Student: The site has a tyrosine on one helix, with binder side chains gathered around its ring. It belongs to a bacterial Suppressor of fused-like domain-containing protein, the target of a 63-residue minibinder.

The target sequence is: MTTPTPIEYRDQLRDHYERCWSTEGRERFWQTGPVDQLPEGFCVLEFPTTRLRDMWTYATCGMSPLSDQPPIELHLFAQQPSMSHVELLTVVTHYHLTGKPLNLGHTFNIGRPWLPGSACEFGLISLPYLDGPKLELFEPPQSSLTVRCLWLIPITAAESKFAMEVGLEELEQAFEDQSLNYLNPMRRSVV

The starting binder is: MRRRQVYLFLEDPDDQPSFRFYEFTDAELAELVEKGVLVDEDGEVFGEKSRAEIEIVERVLAR

Tutor: That is the target's Tyr95, met by the binder's Phe9, Glu11, Pro17 and Phe19. All structures and outcomes here are computed, with no lab measurement behind them. Each variant is compared with the best design so far, the reference.

Student: The first variant is Y7N/F46I. Binder Tyr7, on the first strand, touches target Pro34, Val91 and His94, hydrogen-bonding to the histidine. Phe46, in a binder loop, lies against target Gly33 and Pro34. What happens?

Tutor: It ranks far worse, and the binder cannot be placed reliably. Losing two rings around Pro34 probably removes useful packing, but the changes cannot be judged separately.

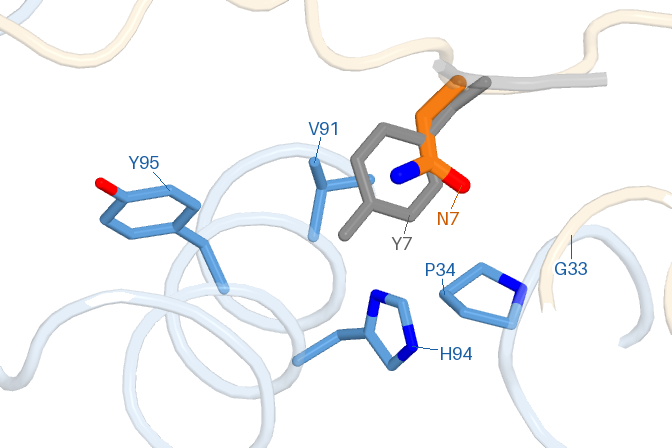
Y7N near target Pro34, Val91 and His94, with the old side chain gray, the new one orange and target residues blue. These views use one predicted model apiece and draw its polar contacts as dashes; the text counts only contacts that most of the models share.

Student: What about S18Q/F46E? Ser18, on the binder's second strand, hydrogen-bonds to target Asn109, and Phe46 again starts against Gly33 and Pro34.

Tutor: The calculation favors it, so both changes enter the reference. Gln18 touches Asn109 without that hydrogen bond. Glu46 keeps the Gly33 and Pro34 contacts and adds a backbone hydrogen bond with target Gln37. A polar residue may suit this edge, though either change could account for the gain.

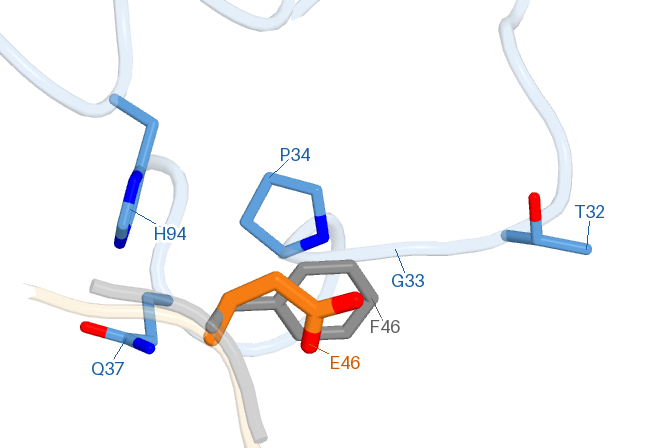
F46E beside target Gly33, Pro34 and Gln37.

Student: Binder Glu44, in a loop, hydrogen-bonds to target Gln37 and sits near the like charge of Asp36. How does E44R fare?

Tutor: It underperforms in silico. Arg44 forms a salt bridge with Asp36, but the Gln37 bonds from both binder positions 44 and 46 disappear, as does a contact between binder Asp14 and target Met164. The charge pairing apparently cannot repay those losses.

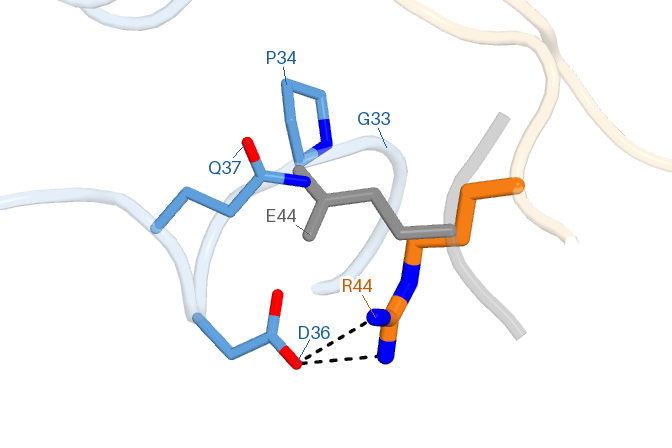
E44R beside target Asp36 and Gln37.

Student: And F9Y/F19N? Binder Phe9 rests against target Tyr95 and Gly99. Phe19 contacts target Val91, Tyr95, Phe108 and Ile110, while its backbone pairs with Asn109.

Tutor: This is strongly disfavored, with no trustworthy binding arrangement predicted. A small polar asparagine seems a poor filler for such a hydrophobic pocket, but the added hydroxyl at position 9 could also contribute.

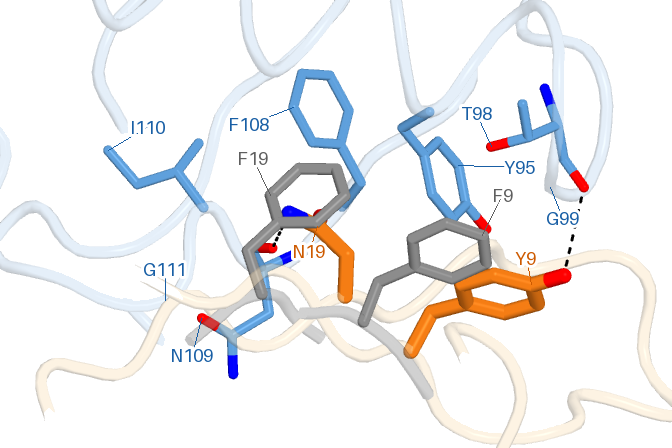
F19N and F9Y among target Tyr95, Gly99, Phe108 and Ile110.

Student: E44N/E46A replaces two binder acids: Glu44, bonded to target Gln37, and Glu46, which touches Gly33 and Pro34 and also bonds to Gln37. The result?

Tutor: It ranks worse. Asn44 only grazes Gln37, Ala46 makes no lasting contact, and binder Phe9 leaves target Gly99. The shorter side chains seem to loosen the loop's hold, though their shares are unknown.

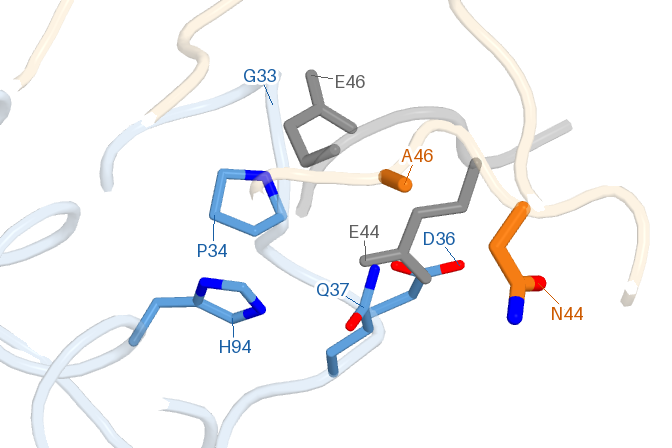
E44N and E46A near target Pro34, Asp36 and Gln37.

Student: Binder Gln5, on the first strand, hydrogen-bonds to target Thr32. What does Q5P do?

Tutor: It outperforms the reference in silico and is carried forward. Pro5 merely brushes Thr32, so its contacts do not explain the gain. Proline restricts the backbone and might settle the strand in a useful shape.

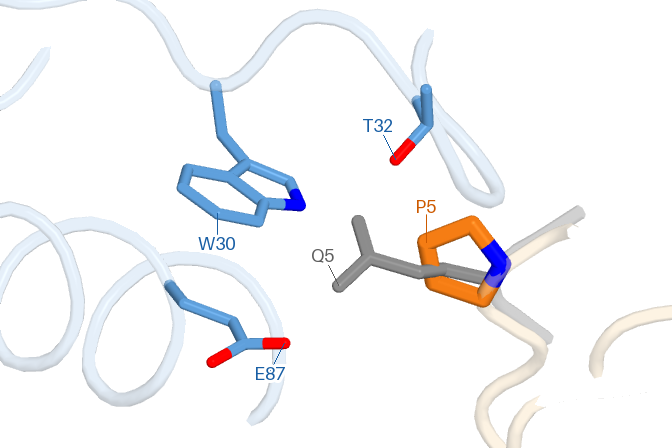
Q5P near target Trp30, Thr32 and Glu87.

Student: In this reference, binder Glu46 lies against target Gly33 and Pro34. How about E46Y?

Tutor: The calculation disfavors it. Tyr46 keeps those contacts, reaches Gln37 and hydrogen-bonds to Asp36. However, binder Tyr7 loses its packing with target Trp30, and Glu44 loses Pro34 and a bond to the Val35 backbone. The bulky ring may gain its contacts at its neighbors' expense.

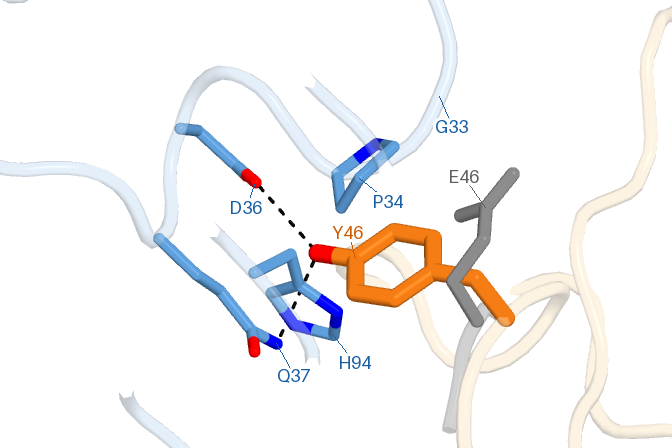
E46Y beside target Gly33, Pro34, Asp36 and Gln37.

Student: Binder Glu44 now touches target Pro34 and Asp36, and hydrogen-bonds to Gln37 and the backbone of Val35 and Asp36. What if it is shortened, with E44D?

Tutor: The ranking is about the same, and Glu44 stays. Asp44 retains only the contact and hydrogen bond with Gln37. An acid that reaches Gln37 may be enough here, which fits the arginine and asparagine variants both lacking that bond.

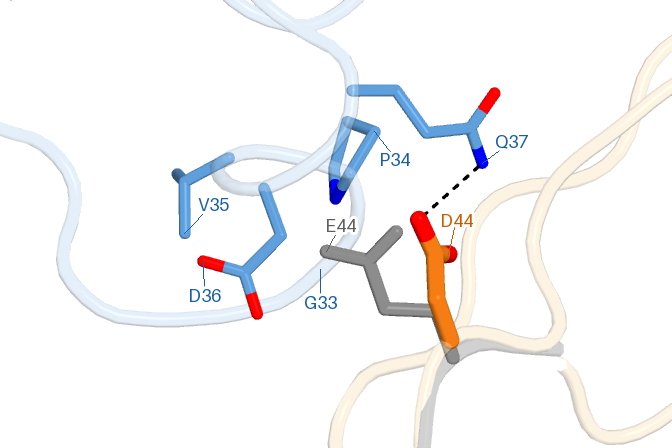
E44D beside target Val35, Asp36 and Gln37.

Student: E48R reverses the charge of a binder loop residue with no persistent target contact. Does it matter?

Tutor: The calculation is essentially indifferent, so the reference stands. Arg48 just skims target Thr98 and Gly99, probably too lightly to count.

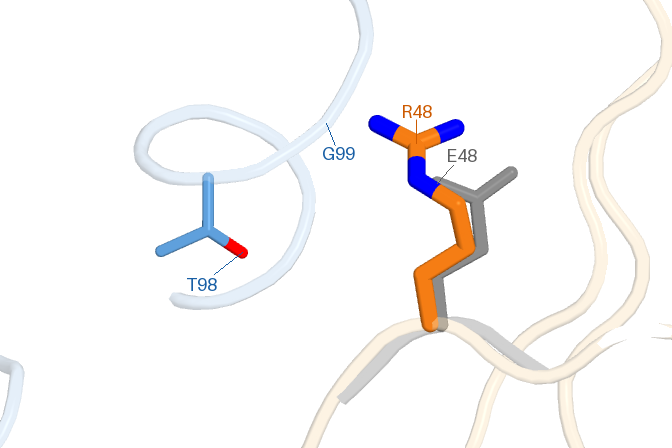
E48R near target Thr98 and Gly99.

Student: What about F9N, where the binder's ring lies against target Tyr95 and Gly99?

Tutor: It underperforms by a wide margin. Asn9 still touches Tyr95 but loses Gly99, and binder Tyr7 trades target Trp30 and Gly33 for His94. The phenylalanine likely supplies a broad nonpolar face and helps position Tyr7, which a small amide cannot do.

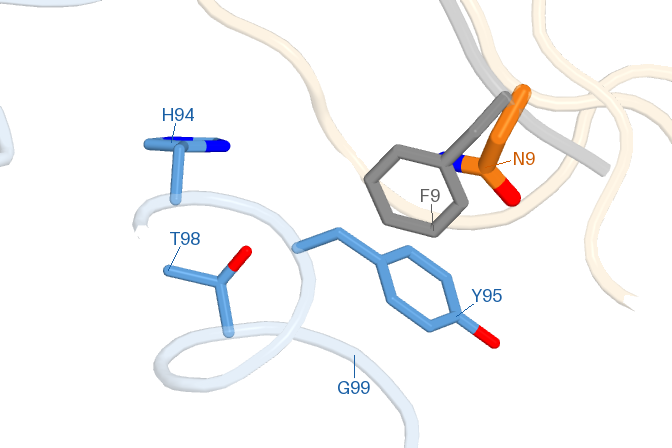
F9N beside target His94, Tyr95 and Gly99.

Student: Binder Asp42 sits in a loop and has no regular partner on the target. And D42N?

Tutor: It ranks about level and is not kept. Asn42 finds no partner either, so this charge seems unimportant. Binder Glu44 shifts from target Pro34 and the Val35 and Asp36 backbone toward Gln37, at no evident cost.

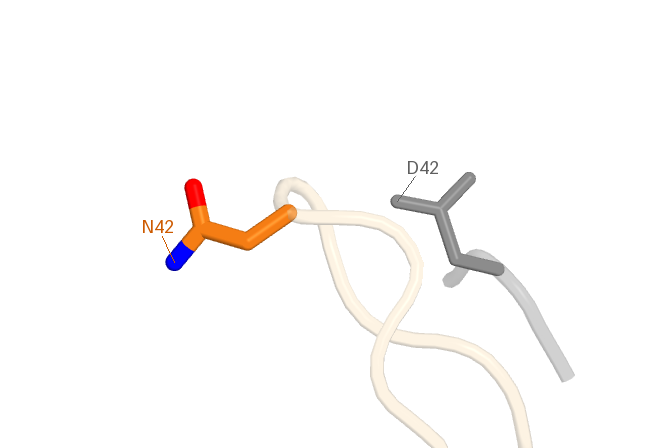
D42N with the old binder laid onto the new pose, and no target residue close enough to be drawn.

Student: L10S/E46Y combines a change at Leu10, a first-strand binder residue that keeps clear of the target, with replacing Glu46 beside Gly33 and Pro34. How does it rank?

Tutor: Far worse. Ser10 makes no sustained contact, Tyr46 touches Gly33 and Pro34, and binder Glu11 loses its packing with target Tyr95. E46Y alone costs less, so L10S appears to add damage. Leucine may support the binder's own fold.

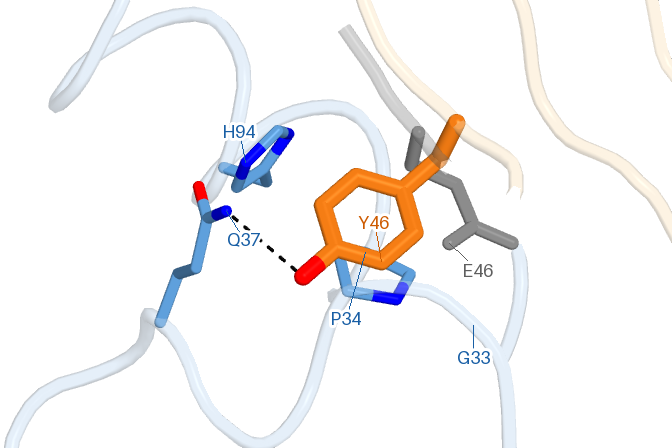
E46Y near target Gly33, Pro34 and Gln37.

Student: Binder Glu11, on the first strand, touches and hydrogen-bonds to target Tyr95. What comes of E11I?

Tutor: There is little difference in silico, so Glu11 remains. Ile11 lies against Tyr95 and target Lys100. The hydrogen bond looks dispensable, perhaps because nonpolar contact substitutes for it.

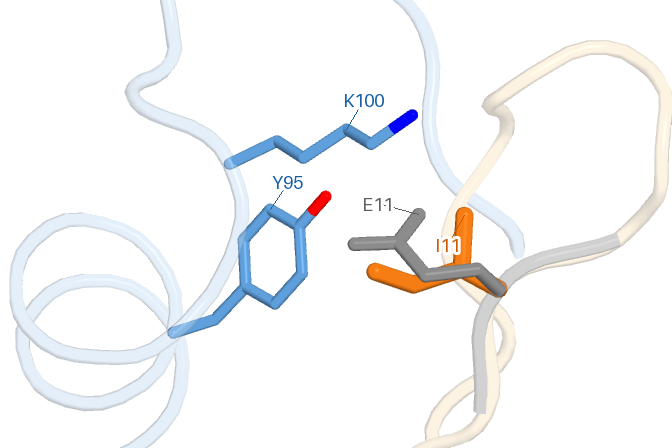
E11I beside target Tyr95 and Lys100.

Student: And E44R/E46Y together? Binder Glu44 bonds to target Val35, Asp36 and Gln37, and Glu46 covers Gly33 and Pro34.

Tutor: The pair is heavily disfavored. Arg44 makes a salt bridge with Asp36 but drops the glutamate's bonds to Val35 and Gln37. Tyr46 keeps Gly33 and Pro34 and hydrogen-bonds to Asp36 and Gln37. Each change ranks worse alone, so their penalties may accumulate despite these attractive contacts.

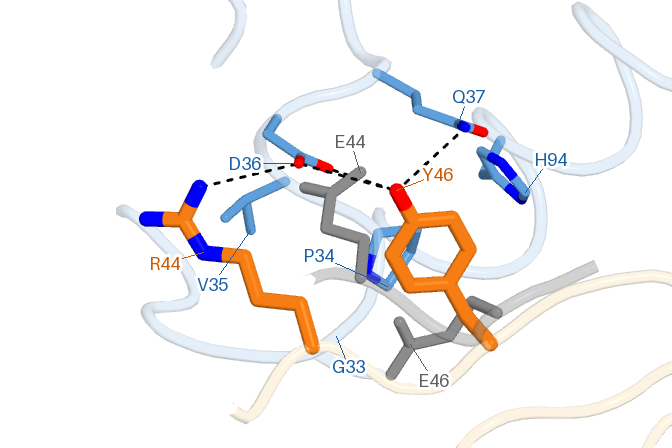
E46Y and E44R near target Pro34, Asp36 and Gln37.

Student: F19Y adds a hydroxyl to the binder ring that now sits among target Val92, Tyr95, Phe108 and Ile110. What is the effect?

Tutor: It ranks much worse. Tyr19 keeps those contacts and the backbone pairing with Asn109, and adds Val91. Its hydroxyl has no hydrogen-bond partner on the target, though, and burying an unpaired polar group is a plausible cost. That also fits the variant carrying asparagine here.

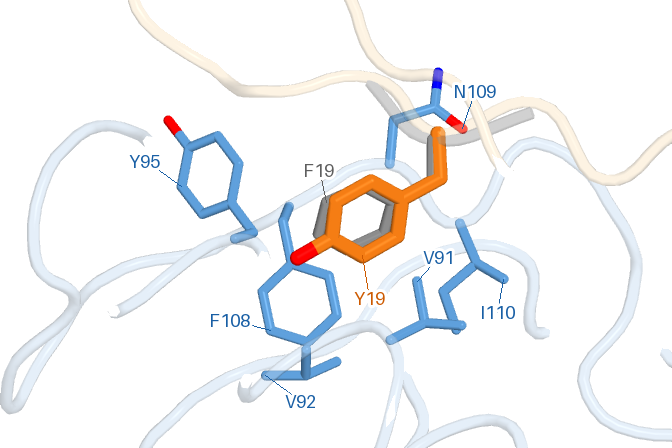
F19Y among target Val91, Val92, Tyr95, Phe108 and Ile110.

Student: Binder Phe21, on the second strand, contacts target Glu87, Val91, Ile110 and Arg112. What about F21M?

Tutor: It underperforms severely in silico. Met21 keeps those partners, adds Leu88 and forms a backbone bond with Ile110, but the whole binder shifts. Its Tyr7 loses target Trp30, Phe9 loses Gly99, and Glu11 loses its bond to Tyr95. A flat, rigid ring probably holds the binder in place better than a flexible chain.

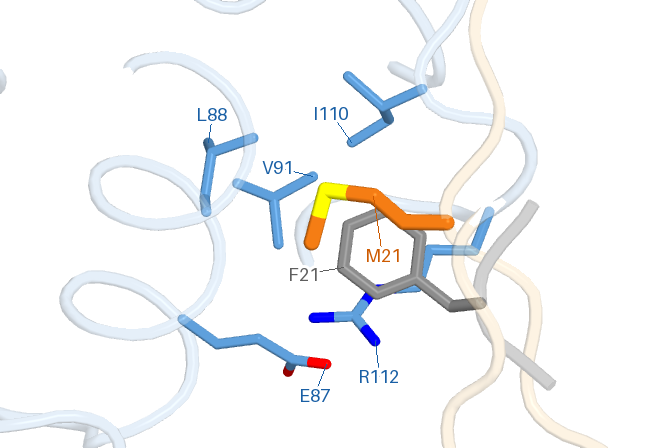
F21M among target Glu87, Leu88, Val91, Ile110 and Arg112.

Student: Which design comes out best overall?

Tutor: The one carrying Q5P/S18Q/F46E, which ranks far better than the start and has a confidently predicted interface.

Its sequence is: MRRRPVYLFLEDPDDQPQFRFYEFTDAELAELVEKGVLVDEDGEVEGEKSRAEIEIVERVLAR

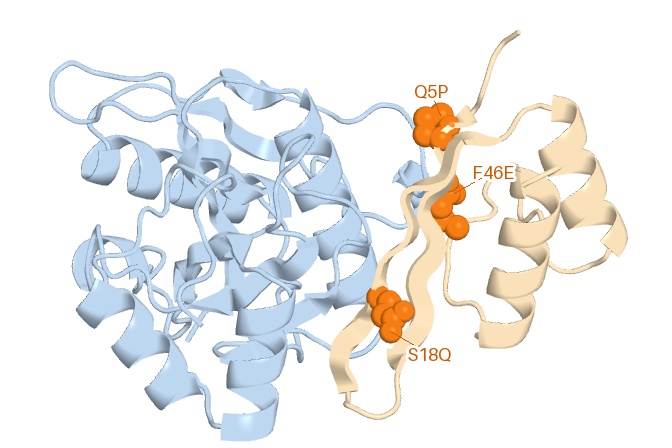
The final complex, with the target pale blue, the binder pale orange and the side chains that differ from the start as orange spheres.

Student: So what does this target want from a binder?

Tutor: The predictions favor an aromatic core: binder Phe9 against target Tyr95 and Gly99, Phe19 between Tyr95, Phe108 and Ile110, and Phe21 by Val91 and Arg112. Tyr7 near Trp30 and Pro34 probably belongs to it, though it is never changed alone. The binder's second strand pairs with target Asn109 through the backbone of Pro17 and Phe19. Binder Asp15 forms a salt bridge with target Lys100, and Gln16 bonds to Thr107 and Ser160, but their importance is untested.

At the binder's edges, the predictions favor proline at 5, an acid at 44 that reaches target Gln37, and Glu46 together with Gln18. Positions 11, 42 and 48 tolerate the changes tried. The calculation argues against asparagine at 9, a hydroxyl on the ring at 19, methionine at 21, arginine at 44, tyrosine at 46 and probably serine at 10. It favors keeping the core rings seated and their neighbors undisturbed over simply adding contacts.